# Side-chain substitutions in a minibinder against RidA

The target is the enamine deaminase RidA.

Target sequence: MPLLRKQYPDIAPAGPTYSRSVIAGNMMFISGCTARGTDSQGKSMLEQLDVTLGRLVAVAAAEGAGPGSFAKITCFVTSIADYQLDSDRLEELFATHFQEEYPANSLIEISALAEPGLDVEVEAVVILE

Starting binder sequence: GSETVTLTLNDKTFTVEVPDATVLKVNKISKRIYVVYVKTDDGRRLFMVYRVDEEGNLQPPEVYR

Backbone model:
Amino acid sequence: MPLLRKQYPDIAPAGPTYSRSVIAGNMMFISGCTARGTDSQGKSMLEQLDVTLGRLVAVAAAEGAGPGSFAKITCFVTSIADYQLDSDRLEELFATHFQEEYPANSLIEISALAEPGLDVEVEAVVILE
Amino acid sequence: GSETVTLTLNDKTFTVEVPDATVLKVNKISKRIYVVYVKTDDGRRLFMVYRVDEEGNLQPPEVYR
Repeated sequence: MPLLRKQYPDIAPAGPTYSRSVIAGNMMFISGCTARGTDSQGKSMLEQLDVTLGRLVAVAAAEGAGPGSFAKITCFVTSIADYQLDSDRLEELFATHFQEEYPANSLIEISALAEPGLDVEVEAVVILE
Repeated sequence: GSETVTLTLNDKTFTVEVPDATVLKVNKISKRIYVVYVKTDDGRRLFMVYRVDEEGNLQPPEVYR
């Protein structure tokens, strides 16, 4: 089974050591997105999360999948305390981006991300039709 | 009712109308792309991807549910 490997430079920066997505049959694996290169880099964690989730949704949409096709995400954050500081806003962000059809999710605290000012990274697995 | 959304893409400003819907979120995800989430007057949730091409023209939105 051939793997399709794609970049979406208008949506999220391309890098030299990864594909933005890898498609294996009907499974689409999306490399972790962040707020890198946007006005939200260096802003609050939830402001960064908003852009990050929007990027994931846009990448999936480029392959014809909507938010309800997200099977799994993994959220890497530099501070769980900051992630949970405003639970109402957090719930609103997820409800809006996933249209209340939530993927399976893991939340993990890490010491750092690749660039200064980045506080959240989210990777995803999407099921294509 | 319709709402009007202002998008700033590639240092240009565009005004778009979203007919018969309420805008829930306007999210600029790059210099050329906005994701706009709406709830239609009949209760459906949709999102739209607005893009600016290399000539600086706003493309028609891609609409998803």

All structures and outcomes here are computed predictions, and no binding has been measured.

## 1. Positions 27 and 37

The first mutant changes binder asparagine 27 to histidine and tyrosine 37 to asparagine. Computed binding goes down sharply. In the starting design, Asn27 hydrogen-bonds to the side chain and backbone of target Asp50, while Tyr37 lies against target Thr96 and His97, hydrogen-bonding to the latter. The mutant cannot be placed reliably, and either substitution could be responsible.

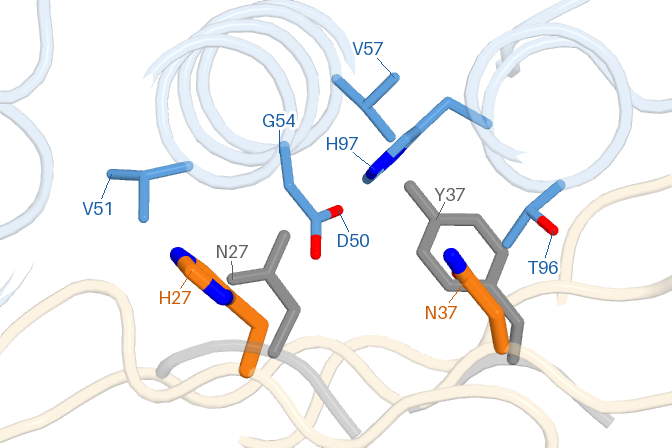
Binder asparagine 27 to histidine and tyrosine 37 to asparagine, with old side chains gray, new ones orange, and target residues, including Asp50 and His97, blue. Here and below, any dashes link polar atoms that lie close in one sampled model; the text follows the consensus of the predictions, so the two can differ.

## 2. Positions 25 and 51

Changing binder lysine 25 to arginine and arginine 51 to proline is predicted to be deleterious. Arg25 keeps the salt bridge to target Asp50 but lies near the like charge of target Arg89. Proline removes a marginal contact with target Ile11 and may disturb its own strand. Either cost could outweigh a new salt bridge between binder Arg32 and target Asp10.

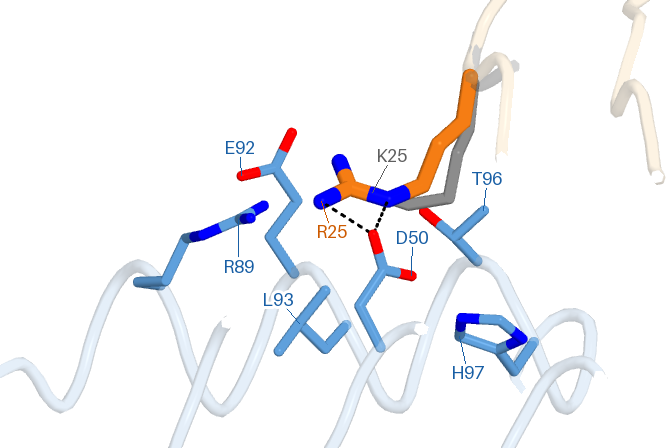
Binder lysine 25 to arginine, with target Asp50, Arg89 and Thr96.

## 3. Positions 45 and 65

Binder arginine 45 to lysine, with arginine 65 to phenylalanine, is predicted to be neutral and is not retained. Lys45 loses the salt bridge to target Glu100, and Phe65 gives up contacts that were already faint. The salt bridge may therefore be dispensable here.

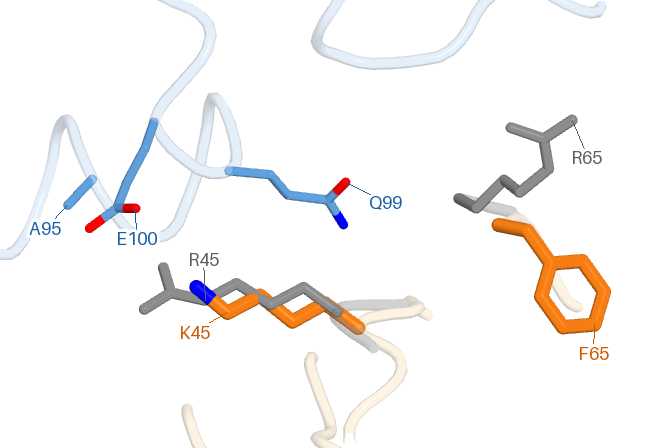
Binder arginine 45 to lysine and arginine 65 to phenylalanine, with target Gln99 and Glu100.

## 4. Positions 28 and 29

Binder lysine 28 to methionine and isoleucine 29 to tyrosine are together strongly disfavored by the calculation. Lys28 only grazes target Val51, whereas Ile29 rests on the target helix at Gly54 and Arg55. Tyrosine may fit poorly there, but the mutant yields no dependable complex to confirm this.

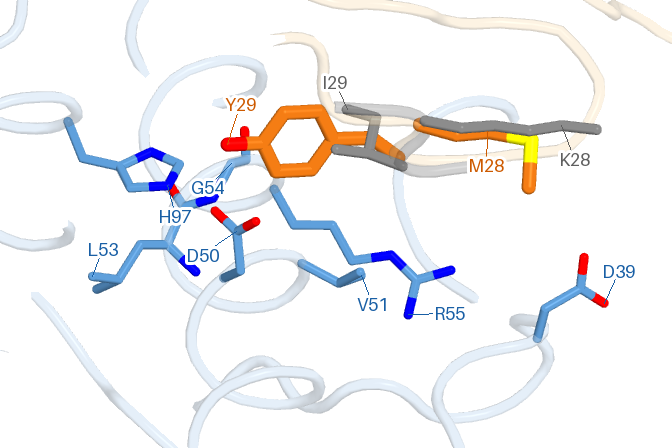
Binder isoleucine 29 to tyrosine and lysine 28 to methionine, superimposed on the earlier pose beside target Val51, Gly54 and Arg55.

## 5. Positions 29 and 47

With binder isoleucine 29 to leucine and phenylalanine 47 to tyrosine, the mutant scores far below the starting design. Phe47 occupies a nonpolar patch formed by target Val57, Ala61 and Pro67. Burying a hydroxyl there could be costly, as could altered branching at position 29, though the mutant's placement is uncertain.

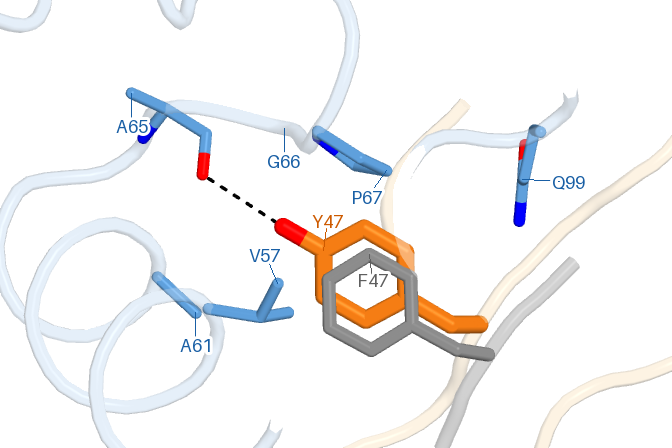
Binder phenylalanine 47 to tyrosine, with target Val57, Ala61 and Pro67.

## 6. Positions 30 and 46

The combination of binder serine 30 to threonine and leucine 46 to valine is inferior by the score. Ser30 hydrogen-bonds to the backbone of target Asp10, and Leu46 brushes target Gln99. Threonine's extra methyl might hinder that bond, but no trustworthy arrangement emerges to separate the two effects.

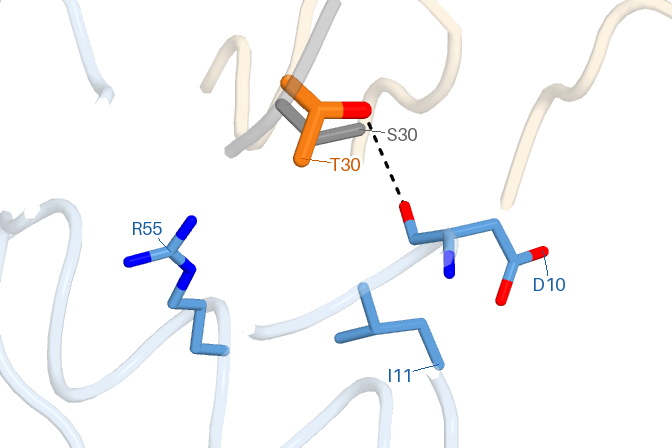
Binder serine 30 to threonine, with target Asp10, Ile11 and Arg55.

## 7. Positions 27 and 52

Binder asparagine 27 to glutamine, with valine 52 to leucine, is predicted to be beneficial, and this mutant becomes the current lead. Gln27 preserves the hydrogen bonds to target Asp50, while position 52 makes no lasting contact. Binder Ile29 trades target Arg55 for Ile11 and Ala58, binder Leu46 gains a backbone hydrogen bond to target Gln99, and binder Lys25 stops packing against Asp50. The longer amide may let the binder settle differently, although its effect is not isolated.

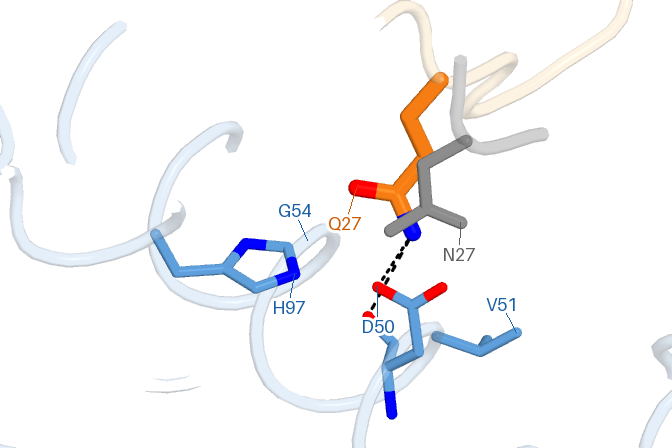
Binder asparagine 27 to glutamine, with target Asp50 and His97.

## 8. Positions 32 and 46

Changing binder arginine 32 to histidine and leucine 46 to methionine leaves computed binding about level, so the current lead stands. His32 hydrogen-bonds to target Asp10, which arginine only skims, without evident net benefit. Met46 keeps the bond to target Gln99, as expected of a backbone interaction.

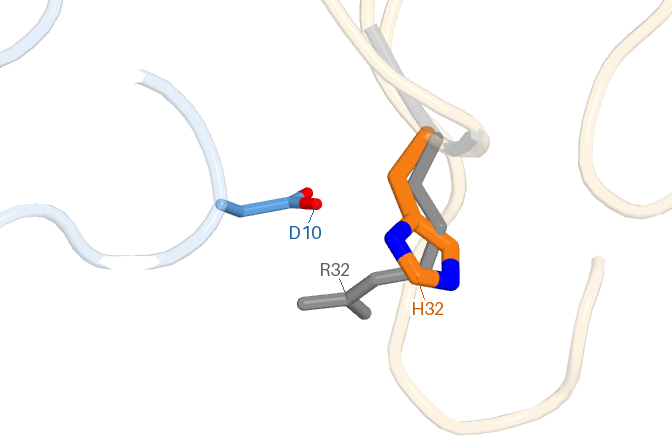
Binder arginine 32 to histidine, with target Asp10.

## 9. Positions 27 and 45

This mutant carries binder glutamine 27 to glutamate and arginine 45 to tyrosine, and it scores far below the current lead. Its binding geometry is unresolved. Glutamate cannot donate glutamine's hydrogen bonds and would probably repel target Asp50, while tyrosine cannot form a salt bridge with target Glu100.

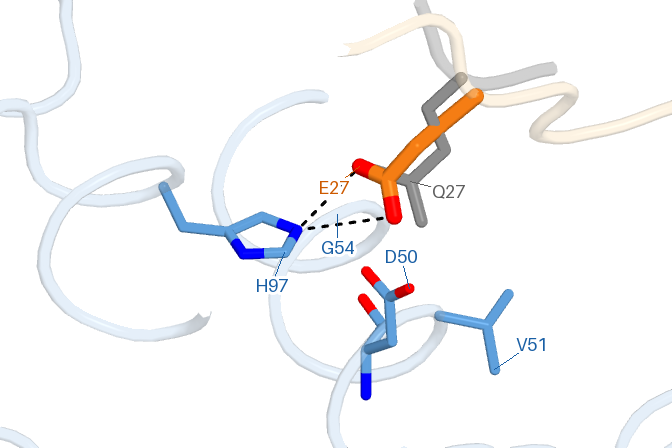
Binder glutamine 27 to glutamate, with target Asp50 and His97.

## 10. Positions 27 and 30

Binder glutamine 27 to tyrosine and serine 30 to arginine are jointly predicted to be highly deleterious. The original residues hydrogen-bond to the target backbone at Asp50 and Asp10, respectively. Bulkier replacements may prevent such a close approach, although no convincing complex is obtained.

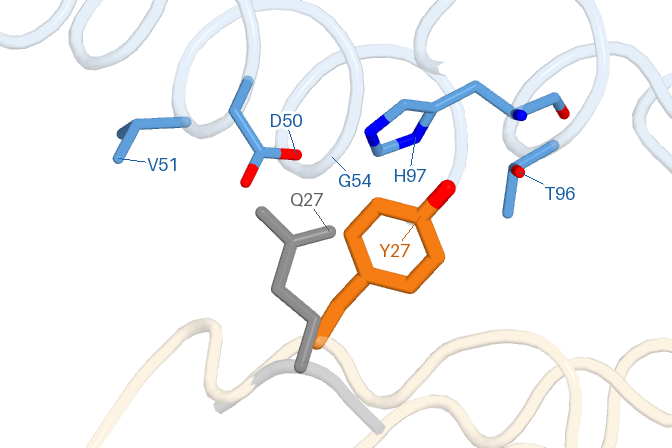
Binder glutamine 27 to tyrosine, overlaid on the earlier pose near target Asp50, Gly54 and His97.

## 11. Position 64

With binder tyrosine 64 to phenylalanine alone, computed binding goes up, and the mutant becomes the current lead. The ring loses its hydrogen bond to the backbone of target Ala61, still covers Ala61, Gly64 and Gly66, and adds Ala65. This alanine- and glycine-rich surface seems to prefer a plain ring, perhaps because the hydroxyl's bond does not repay the cost of shedding water.

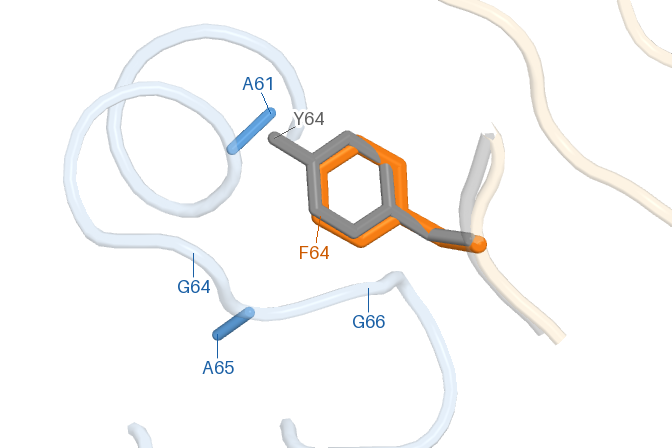
Binder tyrosine 64 to phenylalanine, with target Ala61, Gly64, Ala65 and Gly66.

## 12. Position 37

The single substitution of binder tyrosine 37 to arginine is strongly disfavored by the calculation. Arginine still lies against target Thr96 and His97, bonding to their backbone in place of the His97 side chain. However, binder Arg45 loses its packing against target Glu100, and binder Leu46 its backbone bond to target Gln99. The aromatic ring may help seat this neighboring stretch of the interface.

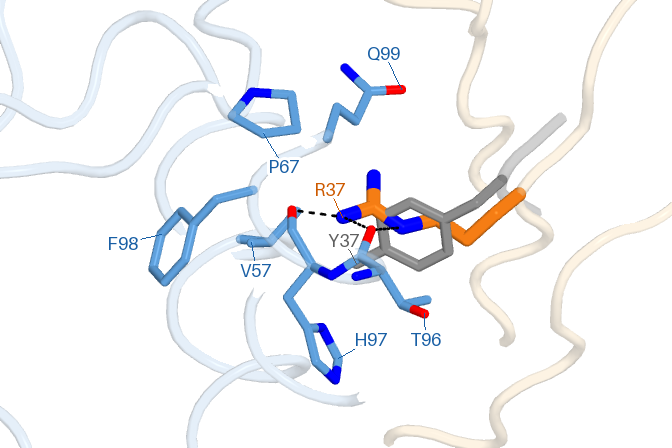
Binder tyrosine 37 to arginine, with target Thr96, His97 and Gln99.

## 13. Positions 6 and 46

Binder threonine 6 to glutamate plus leucine 46 to serine is superior by the score, and both are carried forward. Position 6 has no persistent target contact, and Ser46 keeps the backbone bond to target Gln99. Binder Tyr37 gains packing against target Val57, and binder Phe47 against target Ala61 and Gly66. The substituted residues' own contacts do not explain the gain, which may be indirect.

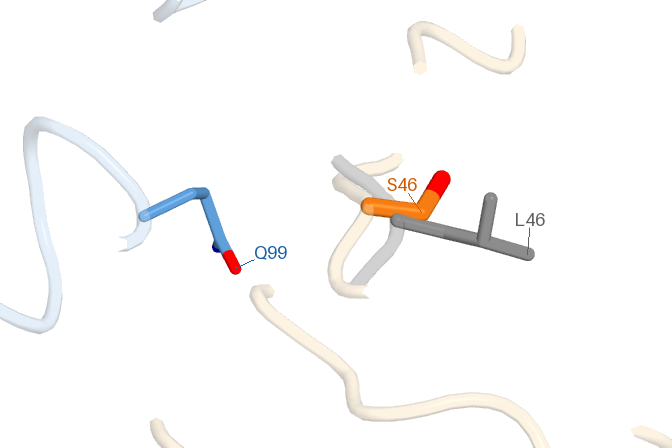
Binder leucine 46 to serine, with target Gln99.

## 14. Positions 27 and 37

When binder glutamine 27 to glutamate accompanies tyrosine 37 to arginine, computed binding goes down steeply. In the current lead, Gln27 hydrogen-bonds to target Asp50 and His97, and Tyr37 spans target Val57, Thr96 and His97. The mutant has no well-defined placement. Arg37 is already strongly disfavored alone, so any added harm from an acid facing Asp50 remains an inference.

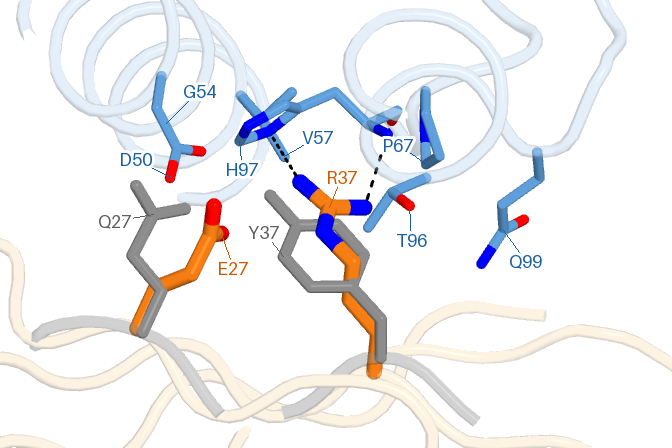
Binder tyrosine 37 to arginine and glutamine 27 to glutamate, with target Asp50, Thr96 and His97.

## 15. Positions 20 and 64

Binder aspartate 20 to asparagine, with phenylalanine 64 to tyrosine, scores below the current lead. Position 20 makes no stable target contact. Tyr64 covers the same target residues as phenylalanine and restores the hydrogen bond to the backbone of target Ala61. Read with mutant 11, this suggests that the hydroxyl itself is the liability.

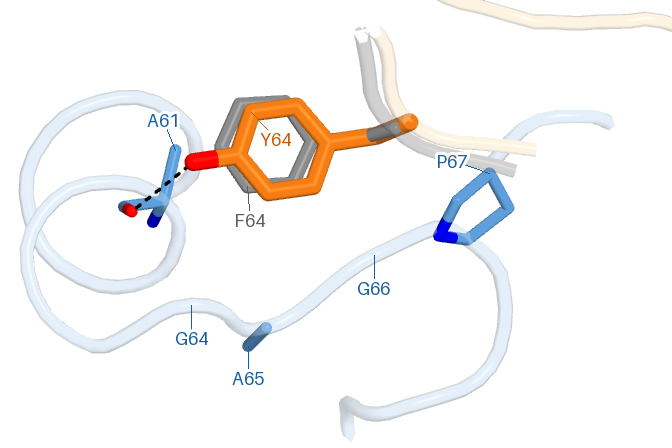
Binder phenylalanine 64 to tyrosine, with target Ala61, Gly64, Ala65 and Gly66.

## 16. Positions 37 and 45

Pairing binder tyrosine 37 to arginine with arginine 45 to glutamate gives a mutant far inferior by the score. It cannot be positioned with confidence. The ring against target Thr96 and His97 is gone, and an acid replaces the salt-bridge partner of target Glu100. Repulsion is plausible, but Arg37 alone could account for the result.

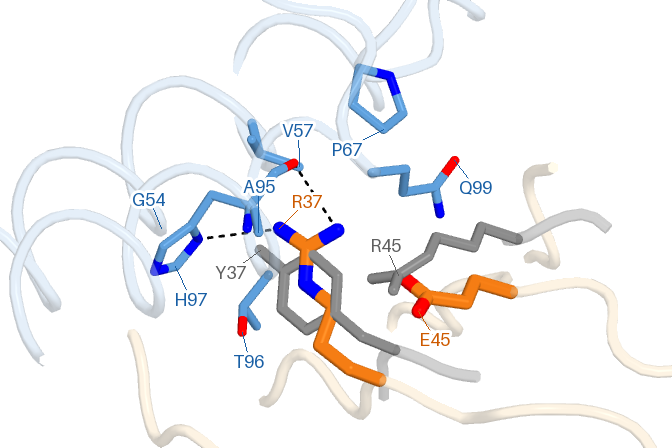
Binder tyrosine 37 to arginine and arginine 45 to glutamate, with target Thr96, His97 and Gln99.

## 17. Positions 35 and 47

Binder valine 35 to leucine and phenylalanine 47 to methionine are together predicted to be beneficial, and both are kept. Where valine scarcely reaches target Val57 and Ala58, leucine packs against both and against Gly54. Met47 retains target Val57 and Pro67, gives up Ala61 and Gly66, and adds a backbone hydrogen bond to Gln99. Binder Ile33 loses contact with target Asp10, and binder Tyr37 with Val57. A longer aliphatic residue beside a flexible one may fit the helix better, though neither can be credited separately.

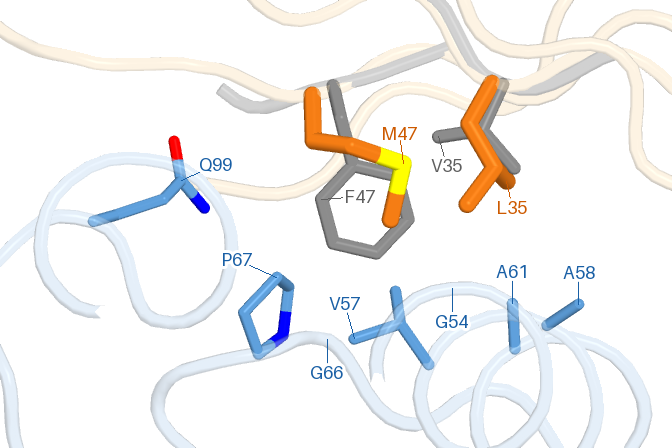
Binder phenylalanine 47 to methionine and valine 35 to leucine, with target Val57, Ala58, Pro67 and Gln99.

## The final design and the target's preferences

Mutant 17 is the best design overall, scoring far above the start with a confidently predicted interface. It accumulates the substitutions of mutants 7, 11, 13 and 17.

Final binder sequence: GSETVELTLNDKTFTVEVPDATVLKVQKISKRIYLVYVKTDDGRRSMMVYRLDEEGNLQPPEVFR

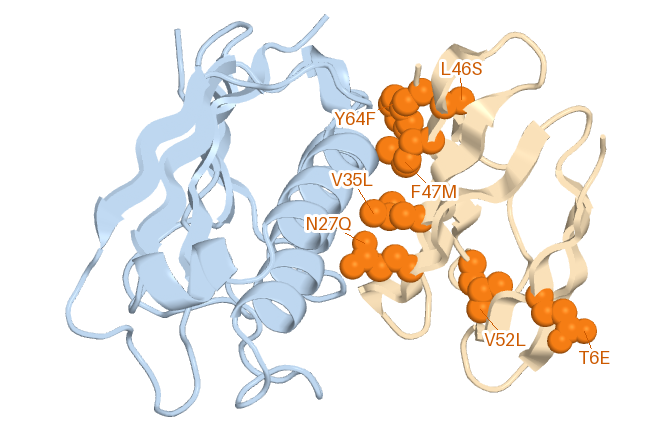
The final complex, with the target pale blue, the binder pale orange, and side chains that differ from the start as orange spheres.

The predictions favor a nonpolar center. Binder Ile29, Ile33, Leu35 and Met47 cover target Ile11, Gly54, Val57, Ala58 and Pro67. The clearest preferences, each tested alone, are phenylalanine over tyrosine at binder position 64, against target Ala61 and the following loop, and tyrosine over arginine at position 37, against target Thr96 and His97.

Around this center, the favored design places hydrogen-bond donors and positive charges opposite acidic residues: binder Gln27 and Lys25 at target Asp50, binder Ser30 and Arg32 at target Asp10, and binder Arg45 at target Glu100. Histidine at 32 and lysine at 45 appear tolerated. Binder positions 46 and 47 hold target Gln99 through their backbones, and position 46 accepts leucine, methionine or serine.

Less certainly, since the evidence comes from paired substitutions, the predictions argue against acids at binder positions 27 and 45, rings at 27 and 29, tyrosine at 47, larger residues at 30, and proline in the strand at 51. An added hydrogen bond does not by itself improve computed binding to this surface.